Designing an antibody against a Corallincola Hpt domain

The target is an Hpt domain-containing protein from Corallincola: MNTSCLSEETLEKLLADTGIALWPQLRTCFIDEAQSRVEALSNCSNDRQLLLRESHTLCTSGATFGAIVLSECAGRIEGLALAGSPEEINELIAQLERLWQQTQSELLAYQPKEP

The starting antibody Fv, with its heavy (H:) and light (L:) chains each numbered sequentially, is: VH: EVKLEESGGGLVQPGGSMKLSCAASGFPFGLLYMDWVRQSPEKGLEWVAEIKSKNDNYAIHYAESVKGRFTVSRDDSKSSVYLQMNSLRAEDTGIYYCSGIKYFYWGQGTLVTVSA VL: QVVLTQSPGIMSASPGEKVTITCSASSSVSSIYWFQQKPGTSPKLWIYSTSNLESGVPARFRGSGSGTSYSLTISRMEAEDAATYYCQQKSSYPVTFGGGTKLEIK

Here is the predicted structure of the unmutated complex.
Amino acid sequence: MNTSCLSEETLEKLLADTGIALWPQLRTCFIDEAQSRVEALSNCSNDRQLLLRESHTLCTSGATFGAIVLSECAGRIEGLALAGSPEEINELIAQLERLWQQTQSELLAYQPKEP
Amino acid sequence: EVKLEESGGGLVQPGGSMKLSCAASGFPFGLLYMDWVRQSPEKGLEWVAEIKSKNDNYAIHYAESVKGRFTVSRDDSKSSVYLQMNSLRAEDTGIYYCSGIKYFYWGQGTLVTVSA
Amino acid sequence: QVVLTQSPGIMSASPGEKVTITCSASSSVSSIYWFQQKPGTSPKLWIYSTSNLESGVPARFRGSGSGTSYSLTISRMEAEDAATYYCQQKSSYPVTFGGGTKLEIK
């Protein structure tokens, strides 16, 4: 039994104020920005200031767009960015990459419901 | 329906200043980046500036050609983005667009003419 | 800065012809956006993230490519496709556009 990467409650709240018609465009915006941040984290694991900045933003944007599992992983990277071991950070980045693939698939499949 | 409406363009002398506004509606403005793009016959489409959302601490990027002379800002409570243009040059002449939702939507543009 | 070079700068095509417009990047980018612009109007997003057609874009359009080489293809030219097409990257700052390709109908 698979555990969802998404909070449907968060997504419903996000779309209640804006309407569901914009979901394809909003989803695309989040996916493109998240992809860029995951790539940045993967390519500069030895730049601690960039790790801190990119992981912080991914954590907060993920929470806003209902990507709660991705958000939690990004938060763990954020917590280790300045002083954590490189091995531990790299393991979390590998986990982030896998979670991002699953999260992206779930976002693309999500069908918002009218309230 | 998404609406973006630029205003504030006009004729200005070299060295002058001008402030453009873009009023937005129909989308969650405060969660999204906003961009200014200009267009001229000589240079085509040229990105000017981007202001990010609160989630990115409102981070800003400028094109090198305008850095130090232009300032972008936003007011999420008014769903508006602004472009303060100082030390204007003839090469800044063009139609200025605001763009939102990762360039899915563009305003109709406002013409800025920098001429003696 | 990533320079996008579009080719050709201007071309004509007869109805029913296949059209290919290229966008070459000076360094690798993750994706390319395509915009259509007709005289007197704002640019319209036409193809996003390299290959995805925006709503309302006819199925005869196709985007493809990777790395430094991207293209927009029209399988069969229609008169309404006459416009200027711009590619864009935002994989790195500054965001850059290609110089445009003016596509005319014969």

All structures and binding effects here are computed predictions, not measurements.

Is the variant with H:isoleucine 101 to leucine and H:phenylalanine 104 to methionine a weaker or stronger partner? Much weaker, the prediction says. In the original CDR-H3, both residues rest against the target's Gln25, with H:Ile101 also meeting its Cys29 and H:Phe104 its Thr28. The variant has no reliable bound arrangement. Both replacements are hydrophobic, so shape probably matters here.

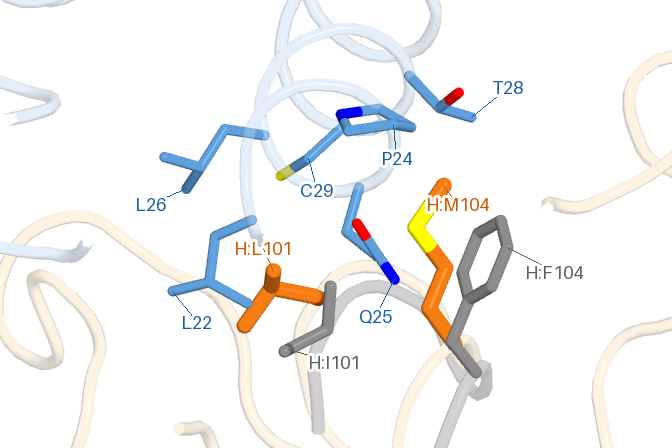
H:Ile101 to leucine and H:Phe104 to methionine near target Gln25, Thr28 and Cys29, with old side chains gray, new ones orange and target residues blue. These views use one predicted model apiece and draw its polar contacts as dashes; some don't hold up in repeat predictions, and the text doesn't count them.

Do H:tyrosine 105 to glutamate and L:serine 30 to lysine make the binder less effective? Yes, far less, as modelled. H:Tyr105 in CDR-H3 originally hydrogen-bonds to target Gln25, while L:Ser30 in CDR-L1 only grazes target Glu39. The variant cannot be placed with confidence, and the tyrosine's larger role makes its loss the likelier cause.

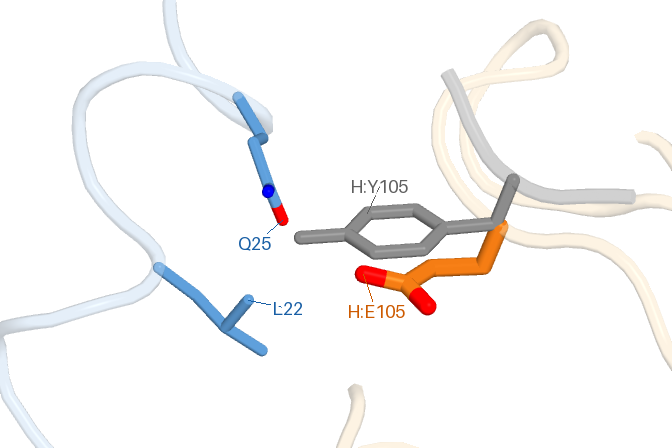
H:Tyr105 to glutamate beside target Leu22 and Gln25.

Should we expect H:isoleucine 101 to serine and L:tyrosine 33 to arginine to boost binding? No, expect a steep decline. Serine removes much of the nonpolar surface that meets target Gln25 and Cys29. In CDR-L1, arginine could in principle trade the tyrosine's hydrogen bond to target Asp32 for a salt bridge, but no trustworthy complex emerges to support that.

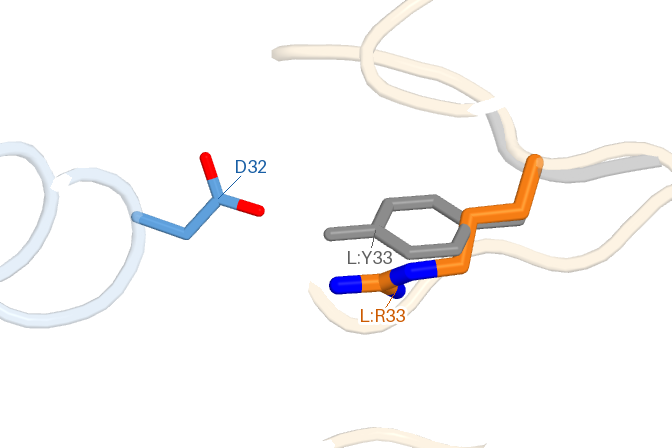
L:Tyr33 to arginine near target Asp32, with the variant overlaid on the earlier design's pose.

Which way does predicted binding move with H:lysine 52 to glutamate and H:isoleucine 101 to tyrosine? Sharply downward. H:Lys52 in CDR-H2 sits near the similarly charged target Arg37, so reversing its charge looks attractive. But target Glu33 is also nearby, and tyrosine may be too bulky for the isoleucine's place against target Gln25 and Cys29. With the variant's placement uncertain, both explanations are guesses.

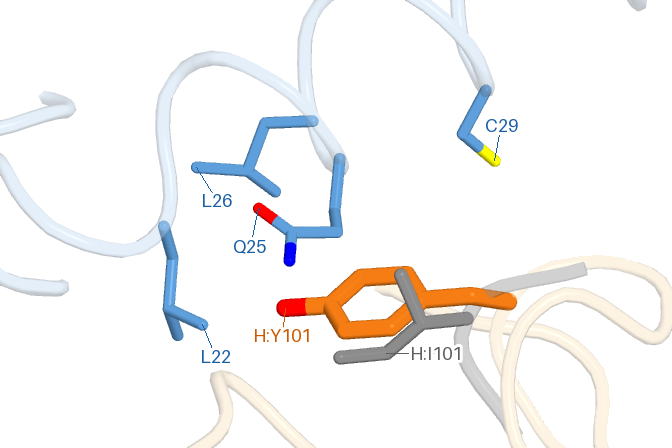
H:Ile101 to tyrosine among target Leu22, Gln25, Leu26 and Cys29.

Do H:glycine 26 to asparagine and H:tyrosine 105 to glutamate give a weaker or stronger partner? Much weaker, by prediction. H:Gly26 in CDR-H1 only brushes target Leu22, whereas H:Tyr105 supplies the hydrogen bond to target Gln25. Again there is no dependable complex. Two such results sharing this glutamate cast suspicion on it, though neither isolates it.

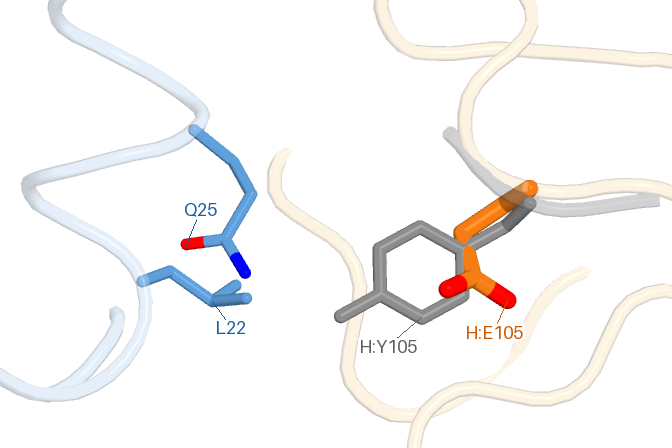
H:Tyr105 to glutamate near target Leu22 and Gln25, with the variant overlaid on the earlier design's pose.

Do H:lysine 52 to arginine and H:asparagine 55 to leucine render the binder less effective? No, it is predicted to be more effective. H:Arg52 keeps a positive charge near target Arg37. Further along CDR-H2, the asparagine lies against target Thr60 and hydrogen-bonds to Thr64. Leucine instead packs against the target's Ser61 and Thr64, with a backbone hydrogen bond to Thr60, and neighbouring H:Asp56 gains contact with target Thr57. A snugger loop may explain the gain. This variant becomes the template, the best design so far and the base for further replacements.

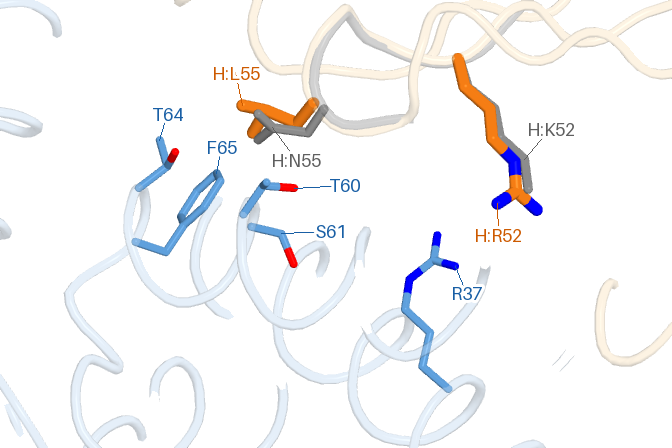
H:Asn55 to leucine and H:Lys52 to arginine with target Arg37, Thr60, Ser61 and Thr64.

Should we expect a boost from H:tyrosine 33 to proline and H:lysine 102 to glutamine? Yes, a boost is predicted. In CDR-H1, proline gives up the tyrosine's packing against target Glu33 and its hydrogen bond to target Arg37. In CDR-H3, glutamine stays against target Cys29 and turns the lysine's salt bridge with target Glu33 into a hydrogen bond. These look like losses, but H:Arg52 now forms its own salt bridge with that glutamate, perhaps using room the tyrosine vacates. Both replacements join the template.

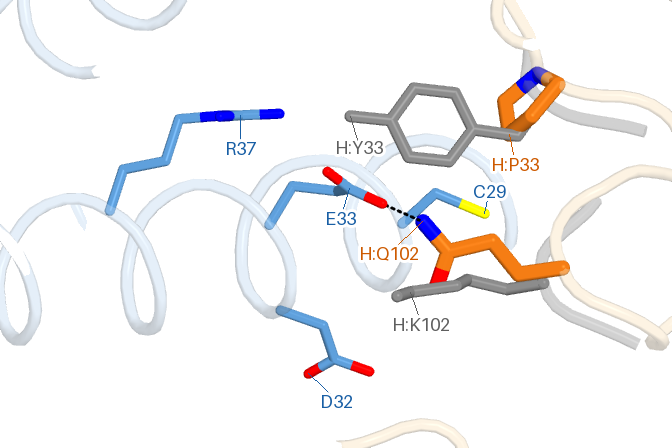
H:Lys102 to glutamine and H:Tyr33 to proline with target Cys29, Asp32, Glu33 and Arg37.

Where does binding go with H:phenylalanine 27 to tyrosine and H:phenylalanine 104 to leucine? Far downward, in the prediction. Either ring at H:27 in CDR-H1 merely skims target Thr18 and Leu22. H:Leu104 keeps contact with target Gln25 but loses Thr28. In addition, H:Tyr105 lets go of target Leu22 and Gln25, and L:Tyr33 loses its bond to target Asp32. The ring at H:104 may therefore help seat its neighbours.

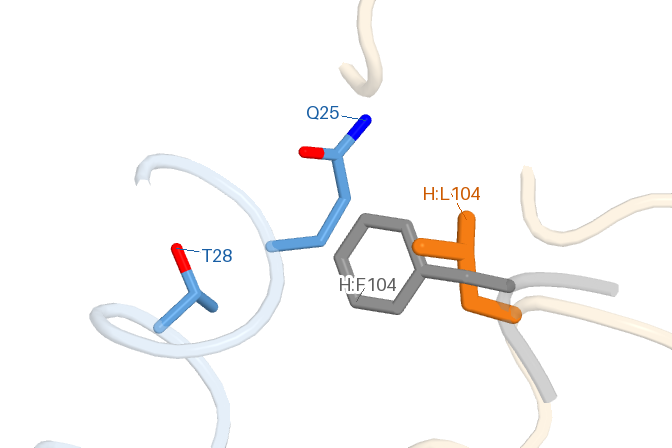
H:Phe104 to leucine beside target Gln25 and Thr28.

Is the variant with H:leucine 32 to valine and H:arginine 52 to lysine weaker or stronger? Weaker, it appears from the model. In CDR-H1, the shorter valine meets target Cys29 instead of Leu26. Lysine preserves the salt bridge with target Glu33, but H:Asp56 loses a hydrogen bond to target Thr57. New packing of H:Leu55 against target Phe65 and a salt bridge from L:Lys90 to target Asp32 apparently do not compensate.

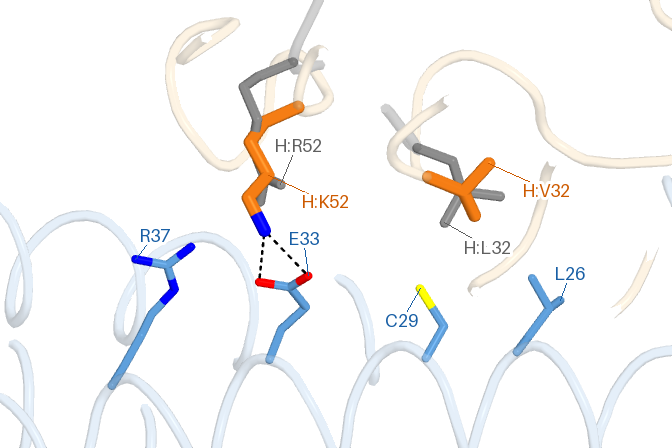
H:Arg52 to lysine and H:Leu32 to valine with target Leu26, Cys29, Glu33 and Arg37.

Do H:phenylalanine 27 to glutamine and H:tyrosine 105 to arginine make binding less effective? Yes, the predicted loss is large. H:27 remains peripheral. Arginine only grazes target Gln25, where tyrosine both bonds to it and leans on target Leu22. H:Ile101 also slips off that glutamine, although H:Gln102 gains packing against target Glu33. A looser hold around target Gln25 is a plausible cause.

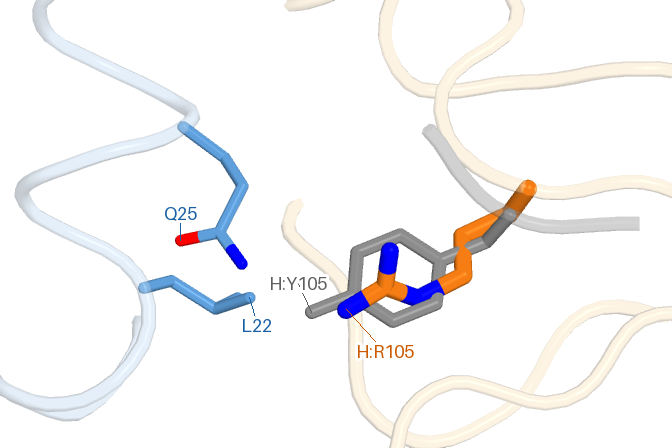
H:Tyr105 to arginine beside target Leu22 and Gln25.

Are H:arginine 52 to serine and H:phenylalanine 104 to serine likely to boost binding? No, expect a large decline. Small, neutral serine can reproduce neither the arginine's salt bridge with target Glu33 nor the ring's broad contact with target Gln25 and Thr28. The variant finds no convincing position on the target, and either loss could be responsible.

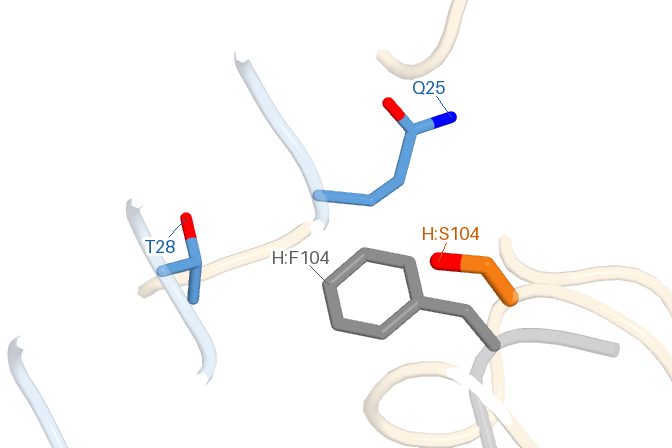
H:Phe104 to serine beside target Gln25 and Thr28.

In which direction do H:arginine 52 to lysine and H:tyrosine 105 to threonine move computed binding? Steeply downward. As before, lysine keeps the bridge to target Glu33 while H:Asp56 loses its bond to target Thr57. Threonine retains neither of the tyrosine's contacts with target Leu22 and Gln25, which may be why this variant falls further than the earlier return to lysine.

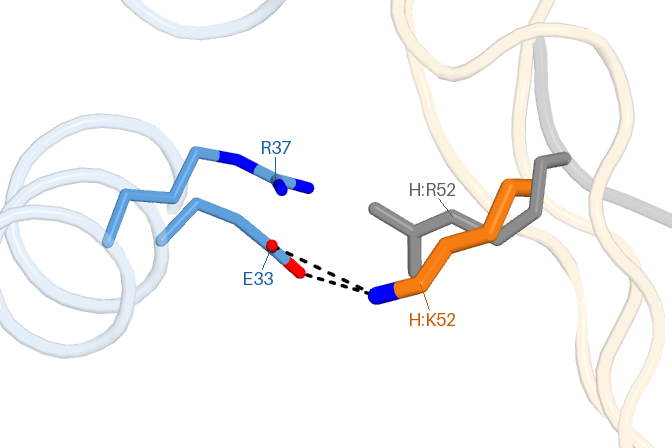
H:Arg52 to lysine beside target Glu33 and Arg37.

Do H:leucine 31 to isoleucine and L:tyrosine 48 to histidine make a weaker or stronger partner? Stronger, according to the prediction. In CDR-H1, isoleucine keeps the contact with target Thr64 and adds Phe65, a natural partner for a nonpolar side chain. The framework histidine lies against target Thr28, as the tyrosine does. The extra packing may outweigh a new, potentially repulsive approach of H:Asp56 to target Glu33. The template takes both replacements.

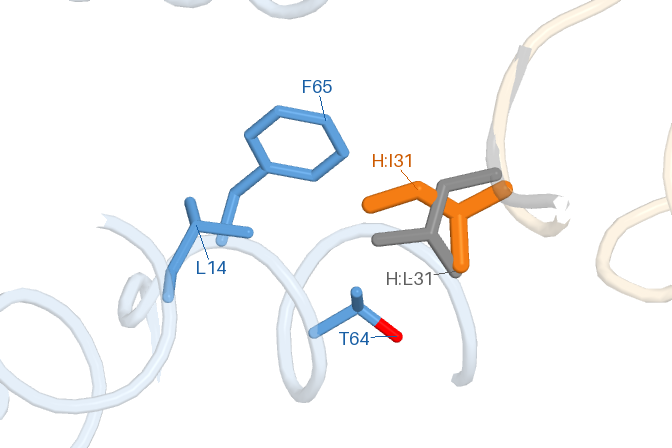
H:Leu31 to isoleucine with target Leu14, Thr64 and Phe65.

Is the binder less effective with H:phenylalanine 104 to tyrosine and H:tyrosine 105 to lysine? No, it is predicted to be about equally effective. H:Tyr104 holds target Gln25 but not Thr28, and H:Lys105 gives up target Leu22 and Gln25 without finding another steady partner. The contacts do not explain why these losses are tolerated. The template stays unchanged.

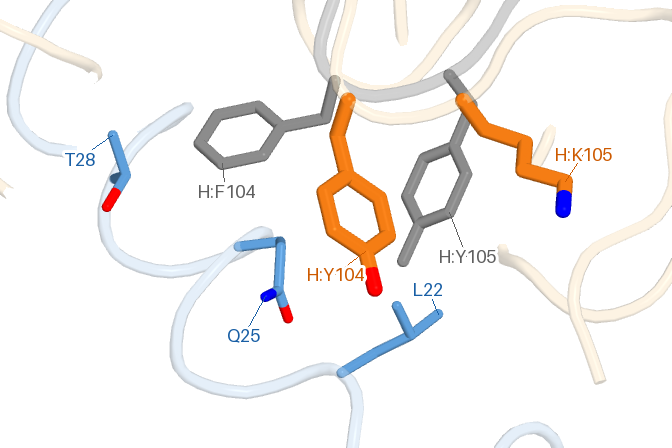
H:Phe104 to tyrosine and H:Tyr105 to lysine with target Leu22, Gln25 and Thr28.

Should we expect H:leucine 55 to asparagine and L:histidine 48 to serine to improve binding? No, expect a decline. Asparagine restores its hydrogen bond to target Thr64 and stays in touch with the target's Thr60 and Ser61, but lacks leucine's packing on Thr64. Serine loses the histidine's contact with target Thr28. Reduced packing at either site could account for the drop.

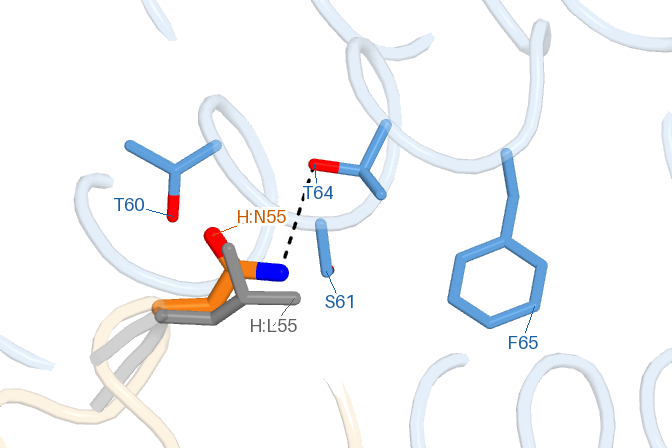
H:Leu55 to asparagine with target Thr60, Ser61, Thr64 and Phe65.

The best design overall carries H:Ile31, H:Pro33, H:Arg52, H:Leu55, H:Gln102 and L:His48. Its interface is modelled with confidence, and it is predicted to bind far better than the starting antibody. Its sequence is: VH: EVKLEESGGGLVQPGGSMKLSCAASGFPFGILPMDWVRQSPEKGLEWVAEIRSKLDNYAIHYAESVKGRFTVSRDDSKSSVYLQMNSLRAEDTGIYYCSGIQYFYWGQGTLVTVSA VL: QVVLTQSPGIMSASPGEKVTITCSASSSVSSIYWFQQKPGTSPKLWIHSTSNLESGVPARFRGSGSGTSYSLTISRMEAEDAATYYCQQKSSYPVTFGGGTKLEIK

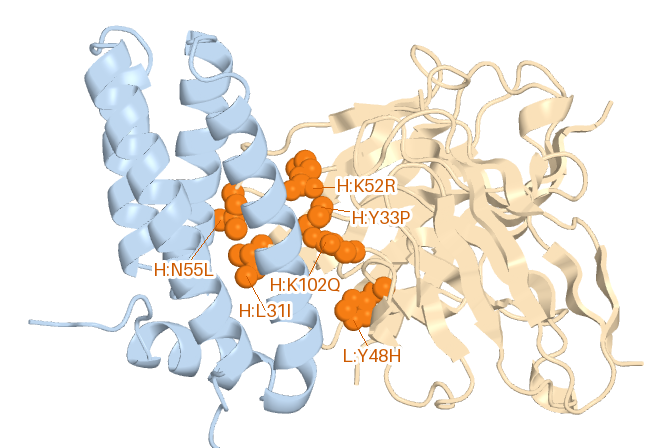
The final complex, with the target pale blue, the binder pale orange and side chains that differ from the start as orange spheres.

What does this target want? Every replacement comes paired with another, so preferences at single positions are inferences. Along the target's helix bearing Gln25, Thr28 and Cys29, the predictions favor isoleucine at H:101 and aromatic rings at H:104 and L:48. Tyrosine is the safest choice at H:105, though lysine is tolerated beside H:Tyr104. They also favor keeping H:Leu32 against target Leu26 and L:Tyr33 bonded to target Asp32.

Around the target's Thr60 to Phe65, the predictions favor branched nonpolar side chains, namely H:Ile31 and H:Leu55. At the charged patch, they favor H:Arg52 and H:Gln102 sharing target Glu33, with compact H:Pro33 nearby and H:Asp56 pairing with target Arg37. They argue against reshaping H:Ile101, removing the ring at H:104, placing glutamate at H:105 or giving up the arginine at H:52.